Q: How does a nanobody grip a site where aromatic and aliphatic side chains lie among polar and charged ones, across strands and a loop? The target is a bacterial secretion system C-terminal sorting domain-containing protein.

Target: MEKIYDALLAGDPSDAVVASEYILGSAYPNPFNPETSLTLALPQTARADVIVYNAMGRQVAVLNQGILPAGQHNLVFNGSNLSSGVYFVTAQIAGQTSQVQKIVLMK

Starting nanobody: QVQLVETGGGSVQAGDSLTLSCAASERPARLTMLGWYRQVPGKEREPVAALLIALDEPNYADSVEGRFTISRDNAKNTMYLRMSSLKPEDTAVYYCAARRLGGRDGGSDYWGQGTQVTVSS

Folding the sequences together gives this model.
């Protein structure tokens, strides 16, 4: 008996839309030198823009800009040509609120 | 439409302090960073102080580190720049910004019209 399948008892259709929200995994290693990786989980195929900024808001890297299929994606950030310090990884999918995480480059 | 208005500028002597205020008519959605920038005629606008909203973490240009402090009052939609130990080289037009970094639209920023700060030696 799949009463939960009718969505009315397990949640409404808006819960399913919320479940399409992306998840940006924590960068590892962090602190890093000079390279770190992040996992981006997409419940559905969507445009995903993952961009790195320095502490003053200057863009220093684009890790992805375009459509990615549903699933998990490994994104690599290399800071070889950057100064030690704090950086921010932003991820925005299909116009949803951006996620932000701090990463620390320690050369 | 969001409007940012700077106040608190003026003429002072080297060593003096000033506090700039930046009031917003309403809070824009999805901001990532608040900031203060300055521009000397004939030069590019340069960052002075930035506050990353998600982490509530201030960062400063090397030239002002230890002398300037960015802060905010969310209830009043206002941010501040406290400037101490002012030097003649701090003379510039100061702009506040509310910034929406990232995304497919290349970001969206809101800027004030600027306030003059003049520091005499």
């Amino acid at each position: 008996m799949e009463k939960i399948y009718d969505a009315l008892l397990a949640g409404d259709p808006s819960d399913a839309v919320v479940a399409s929200e992306y998840i940006l995994g924590s960068a590892y290693p962090n602190p890093f030198n000079p390279e770190t990786s992040l996992t981006l989980a997409l419940p559905q195929t969507a445009r995903a823009d993952v961009i790195v900024y320095n502490a003053m808001g200057r863009q220093v890297a684009v890790l992805n800009q375009g459509i990615l299929p549903a699933g998990q994606h490994n994104l690599v950030f290399n800071g070889s040509n950057l100064s030690s310090g704090v950086y921010f990884v932003t991820a925005q999918i299909a116009g949803q609120t951006s996620q932000v995480q701090k990463i620390v480059l320690m050369k | 439409q969001v409007q940012l208005v700077e106040t608190g500028g003026g003429s002072v002597q080297a060593g003096d302090s000033l506090t700039l205020s930046c009031a917003a008519s309403e809070r824009p959605a999805r901001l990532t960073m608040l900031g203060w920038y300055r521009q000397v005629p004939g030069k590019e606008r340069e960052p002075v102080a930035a506050l990353l909203i998600a982490l509530d973490e201030p960062n400063y240009a090397d030239s002002v580190e230890g002398r300037f402090t960015i802060s905010r009052d969310n209830a009043k939609n206002t941010m501040y720049l406290r400037m101490s130990s002012l030097k003649p080289e701090d003379t510039a037009v100061y702009y506040c910004a509310a910034r929406r970094l990232g995304g497919r639209d290349g970001g969206s920023d809101y800027w004030g019209q600027g306030t003059q700060v003049t520091v005499s030696s």

A: It has to cover nonpolar surface while leaving polar groups a partner or access to water. All structures and binding effects here are model predictions, and experiments might show something different. Numbering is sequential along each chain, with no antibody scheme.

Q: Round one makes L52W and R99L in the binder. L52, in CDR2, rests on target F88 and V100, while R99, in CDR3, grazes target M56 and G57. What happens?

A: Predicted affinity rises sharply, making this the incumbent, the design that further substitutions build on. In a shifted pose, W52 meets target Y53, G57 and F88 and hydrogen-bonds to the A55 backbone, while L99 lies against Y53. An indole offers both a broad face and an NH donor, which plausibly suits this patch, though either substitution may contribute.

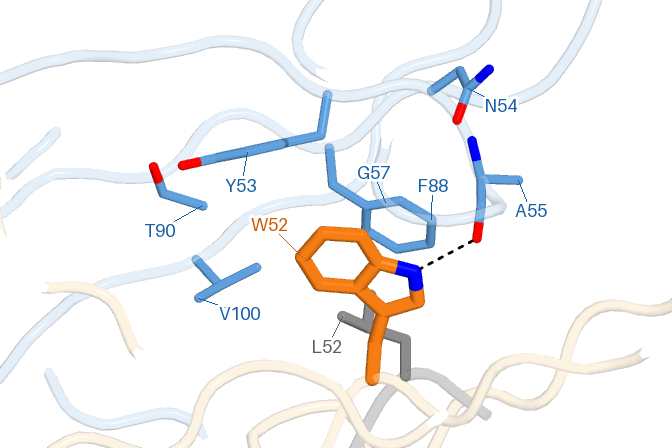
L52W is shown near target Y53, A55 and F88, with the old side chain gray, the new one orange and target residues blue. Only one of the repeated predictions is pictured each time, with dashes for its possible hydrogen bonds; the text goes by what most predictions agree on, which may be fewer bonds.

Q: Round two makes I53W and A54W in CDR2. The binder's I53 has no lasting contact, and A54 touches target V100.

A: Predicted affinity is far lower. No reliable pose emerges, so contacts cannot explain it; two adjacent indoles may simply be too bulky.

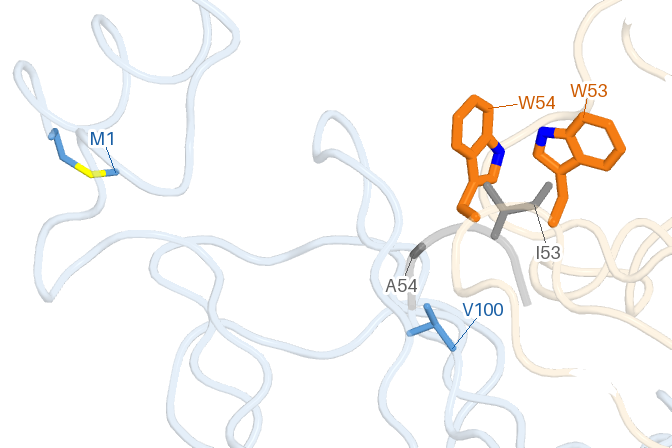
I53W and A54W are shown with target M1 and V100.

Q: What about T32L with E57D? T32, in CDR1, skims target T90 and V100. E57, in CDR2, touches target F88 and forms a salt bridge with K102.

A: The modelled interaction gets stronger, and both substitutions join the incumbent. L32 settles against target Y53 and T90, while D57 keeps the glutamate's contacts. Added nonpolar packing is a likely reason, although the shorter acid may also help.

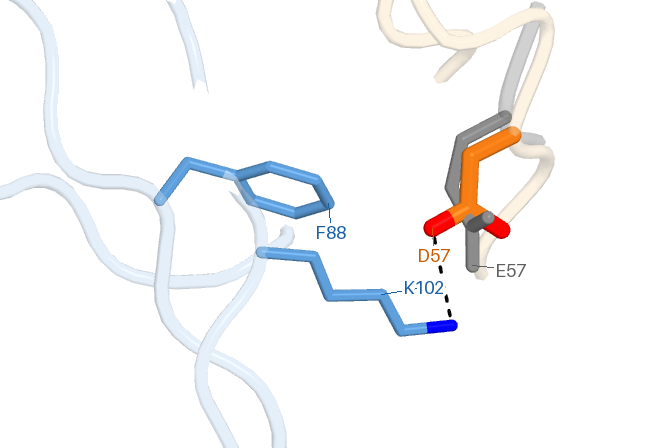
E57D is shown beside target F88 and K102.

Q: Round four pairs D57L, at that salt bridge, with G107F in CDR3, where the glycine brushes target Y53.

A: Predicted affinity falls steeply. L57 keeps target F88, but both it and binder L55 lose K102, and F107 only grazes target R58. The cost could come from uncovering K102 or from replacing a flexible glycine.

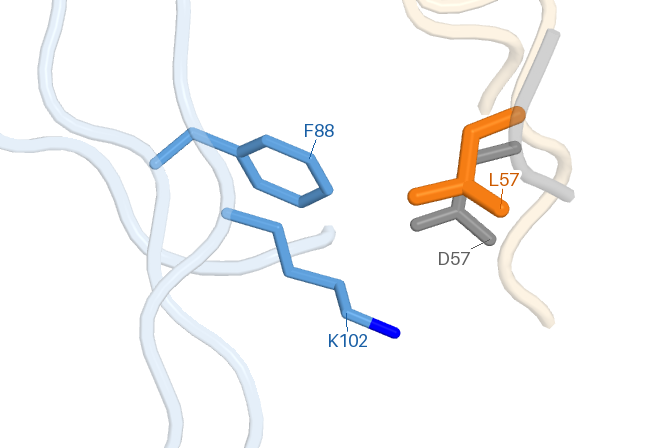
D57L is shown beside target F88 and K102.

Q: And L99Y with G106N, both in CDR3? L99 lies on target Y53 and G57, and the G106 backbone hydrogen-bonds to Y53.

A: This is inferior to the incumbent by the score. Y99 touches and hydrogen-bonds to target Y53 but leaves G57, while N106 has no stable contact. The new hydrogen bond apparently does not repay what is lost.

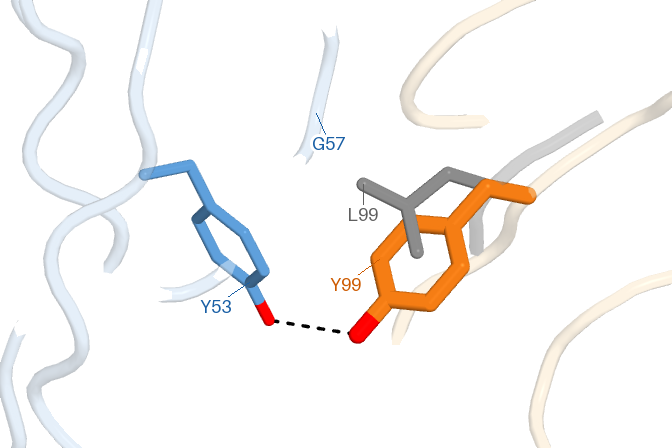
L99Y is shown with target Y53 and G57.

Q: Round six brings M33H and G107S. M33, in CDR1, sits against target M56 and G57, and G107 lightly touches Y53.

A: The modelled interaction gets much weaker. H33 keeps both neighbours and hydrogen-bonds to the target M56 backbone, but the pose moves. Binder L55 loses target Q101, L99 loses G57, and S107 finds no steady partner. The disturbed packing may outweigh the added bond.

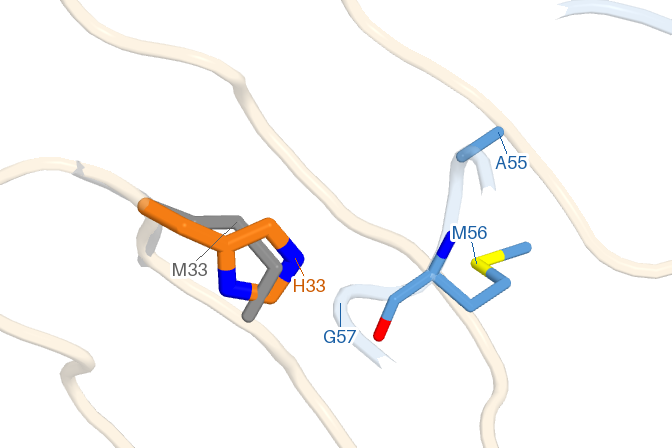
M33H is shown near target M56 and G57, with the old binder laid onto the new pose.

Q: What do L55W and G102E do? L55, in CDR2, contacts target F88, V100, Q101 and K102, while G102, in CDR3, just reaches target Q92.

A: Predicted affinity decreases greatly. W55 keeps the same partners and E102 leans on target Q92, yet the binder shifts, taking M33 off target M56 and L101 off Q92. Accommodating the larger side chains may spoil the fit elsewhere.

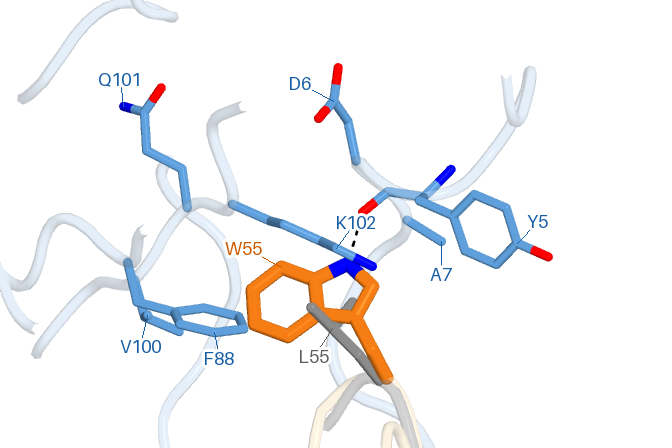
L55W is shown with target F88, V100, Q101 and K102, with the old binder overlaid on the new pose.

Q: Round eight combines M33Y, beside target M56 and G57, with W52K. W52 now spans target Y53 and F88 and bonds to the A55 backbone.

A: The variant is far inferior by the score and has no dependable pose. Lysine is probably a poor replacement for an indole against aromatic rings, but the tyrosine's effect cannot be separated out.

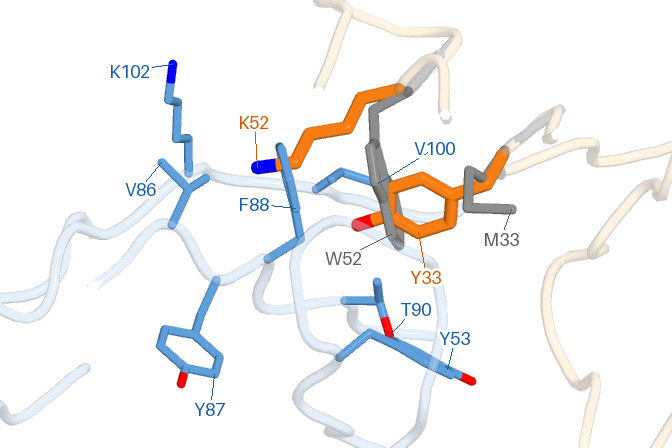
W52K and M33Y are laid onto the earlier pose, near target Y53, F88 and V100.

Q: How about A54P and L55E? A54 touches target V100, and L55 covers target F88 and V100 through K102.

A: Predicted affinity is lower. Neither new residue holds a steady contact. A carboxylate likely suits this largely nonpolar patch poorly, despite the nearby lysine, and proline may also constrain the loop.

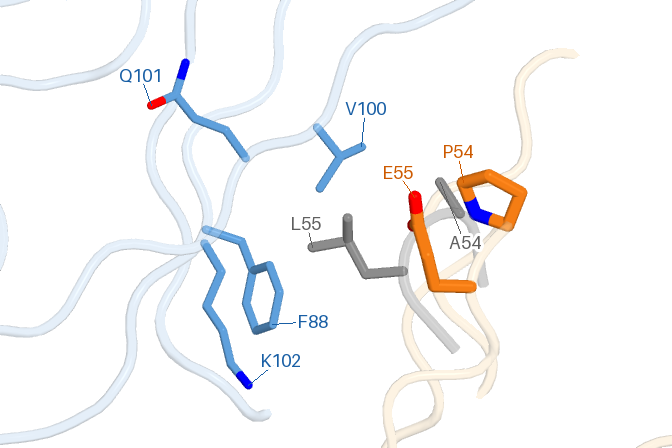
A54P and L55E are shown with target F88, V100, Q101 and K102.

Q: Round ten makes R30H and G106R. R30, in CDR1, grazes target Q92, and G106 has its backbone bond to target Y53.

A: Predicted affinity is about the same, so the incumbent stays. H30 still grazes Q92, and R106 has no lasting contact, suggesting that the backbone bond is dispensable.

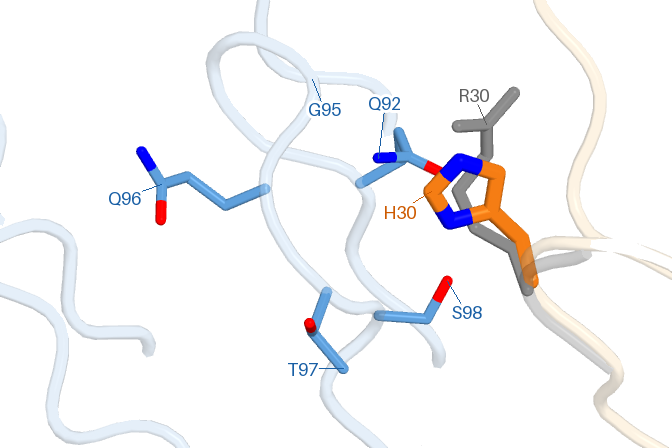
R30H is shown near target Q92, with the old binder overlaid on the new pose.

Q: What of W52F with L101P? W52 engages target Y53, F88 and the A55 backbone, and L101, in CDR3, rests on target Q92 and S98.

A: The modelled interaction gets far weaker. F52 retains only target F88, and P101 only Q92. Phenylalanine is smaller and lacks the indole NH, which could explain the loss, though the proline is not tested alone.

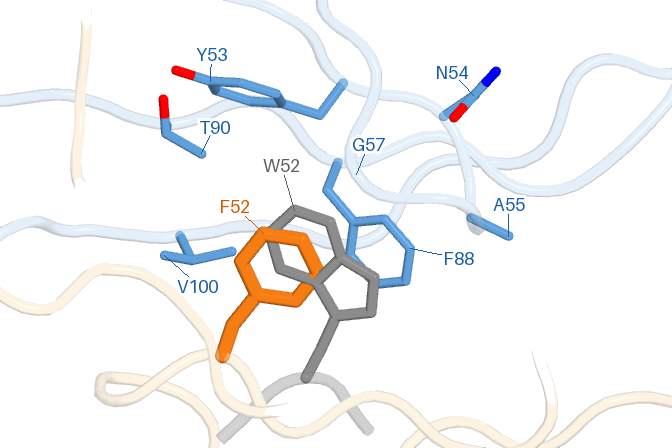
W52F is shown among target Y53, A55 and F88.

Q: Round twelve pairs that same W52F with M33I, at the methionine against target M56 and G57.

A: Predicted affinity again falls a long way, this time without a trustworthy pose. Suspicion rests on the shared loss of tryptophan, but there are no contacts to confirm it.

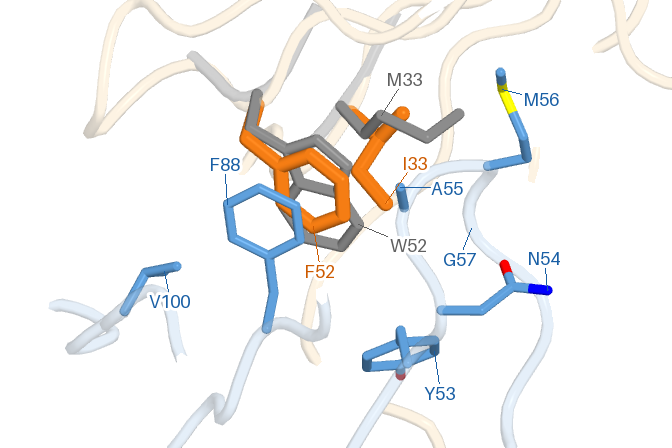
W52F and M33I are laid onto the earlier pose, near target Y53, M56 and F88.

Q: And M33L with W52M, putting aliphatic side chains at both of those sites?

A: Predicted affinity is much lower. In an altered pose, L33 moves to target F88, and M52 touches F88 and V100 without Y53 or the A55 bond. Binder L55, L99 and L101 also lose contacts. Hydrophobicity alone seems insufficient here.

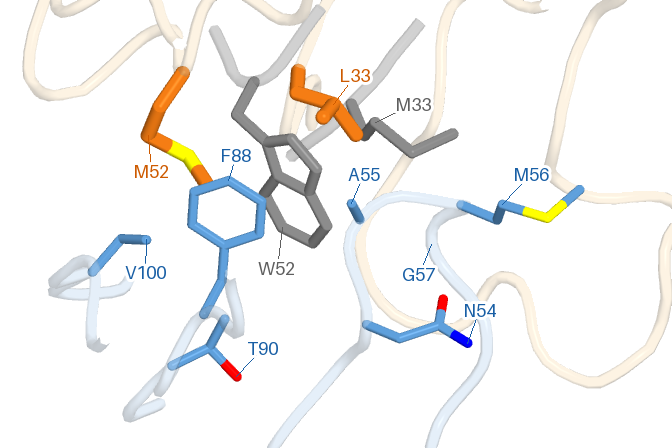
W52M and M33L are shown with target A55, M56, F88 and V100.

Q: Round fourteen makes D57S and D105N. D57 touches target F88 and pairs with K102, while D105, in CDR3, skims target I51, Q59 and Q65.

A: The modelled interaction is essentially unchanged, and the incumbent remains. S57 keeps F88 without the salt bridge, and N105 has no steady partner. The bridge therefore looks optional, and its loss alone is unlikely to explain round four.

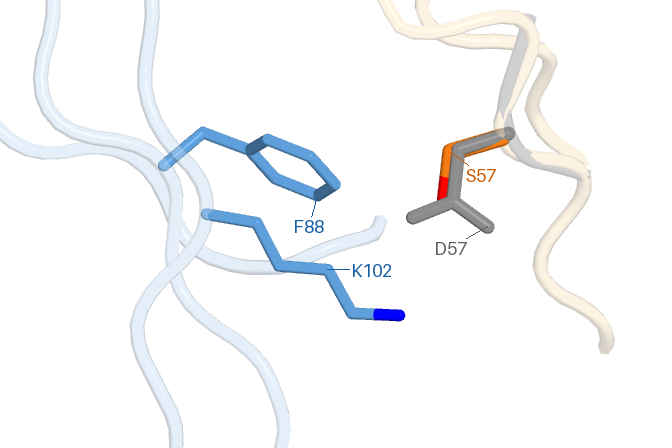
D57S is shown by target F88 and K102, with the old binder overlaid on the new pose.

Q: What about L55R and N59D in CDR2? L55 covers target F88 and V100 through K102, and N59 touches target A55.

A: Predicted affinity decreases sharply, with no credible pose to inspect. Arginine near target K102 may be repelled, and either new charge could be costly to shield from water.

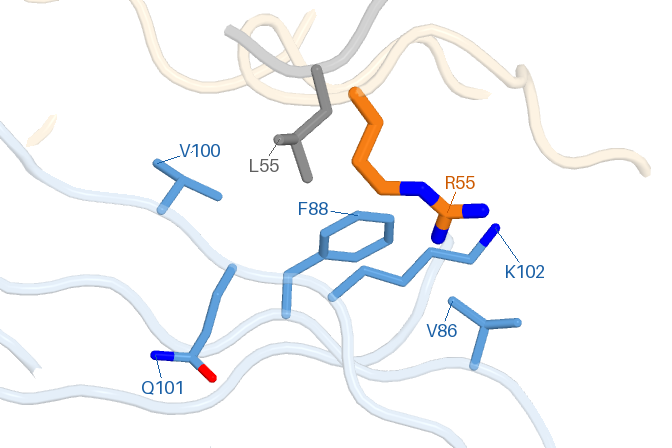
L55R is laid onto the earlier pose, near target F88, V100 and K102.

Q: Round sixteen makes L55I and D57T, changing two residues that both touch target F88 and K102.

A: This is far inferior by the score. I55 keeps target F88 and V100 but loses Q101 and K102, and T57 keeps only F88. Since serine at 57 appears tolerated, leucine's shape at 55 may be what matters, though threonine could contribute.

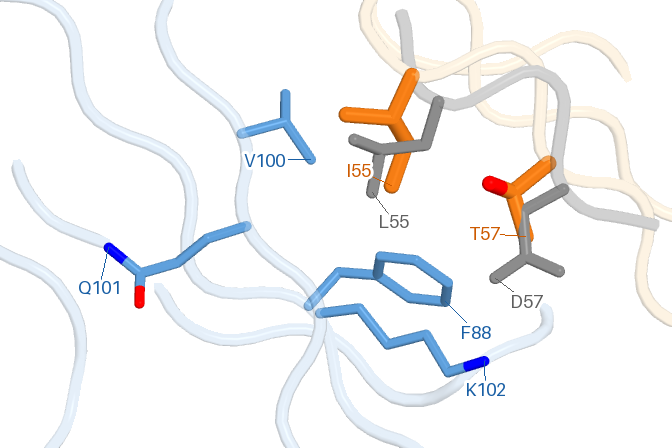
L55I and D57T are shown with target F88, V100, Q101 and K102.

Q: And M33V with L101P? M33 lies against target M56 and G57, and L101 against target Q92 and S98.

A: Predicted affinity increases, giving a new incumbent. V33 only brushes target G57, and P101 grazes Y53 and Q92. Binder W52 gains target V100 and N59 gains F88, while L99 loses Y53. The contacts do not clearly explain the gain; valine may let CDR2 seat better, or proline may stiffen CDR3. Proline's presence here also points to W52F as the liability in round eleven.

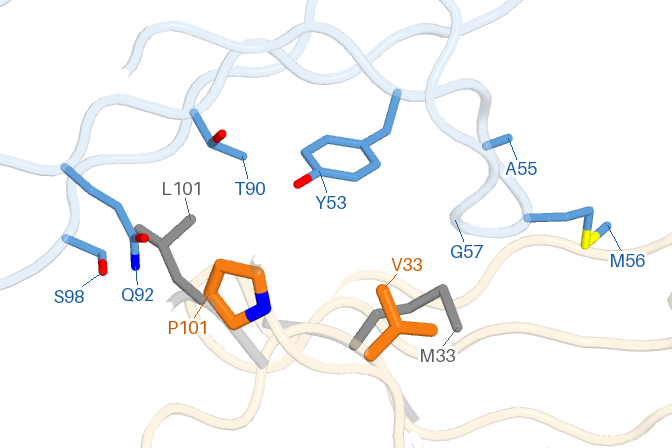
M33V and L101P are shown with target Y53, M56, G57 and Q92.

Q: Which design is best overall?

A: That one, carrying T32L, M33V, L52W, E57D, R99L and L101P. Its predicted affinity is far higher than the starting design's, and its interface is modelled with confidence.

Final nanobody: QVQLVETGGGSVQAGDSLTLSCAASERPARLLVLGWYRQVPGKEREPVAALWIALDDPNYADSVEGRFTISRDNAKNTMYLRMSSLKPEDTAVYYCAALRPGGRDGGSDYWGQGTQVTVSS

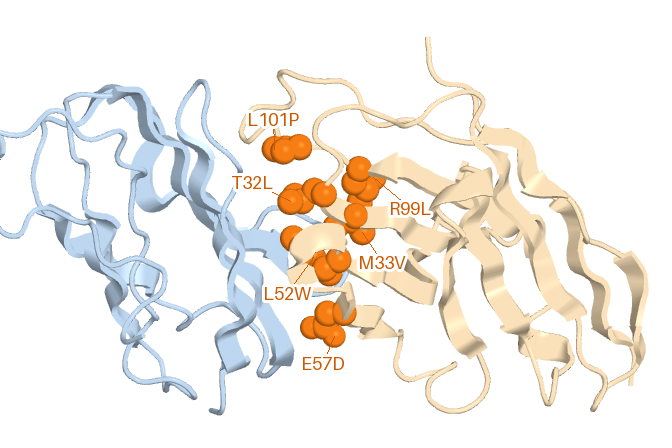
The whole complex is shown with the target pale blue, the binder pale orange and side chains that differ from the start as orange spheres.

Q: So what does this target want from a binder?

A: The predictions favor a CDR2 fitted around target F88. That means tryptophan at 52, reaching target Y53 and V100 while bonding to the A55 backbone, and leucine at 55, covering V100 through K102. Position 57 takes a small polar residue, with the salt bridge apparently optional.

Around that core, they favor modest nonpolar side chains: L32 on target Y53 and T90, A54 on V100, and V33 and L99 by G57. Binder P47 and A50 cradle target M56, whose backbone hydrogen-bonds to framework Y37.

They disfavor replacing W52, changing the charge or shape of L55, crowding 53 and 54, replacing G107, and trading packing for an extra hydrogen bond. Because every round pairs substitutions, each single-position preference remains an inference.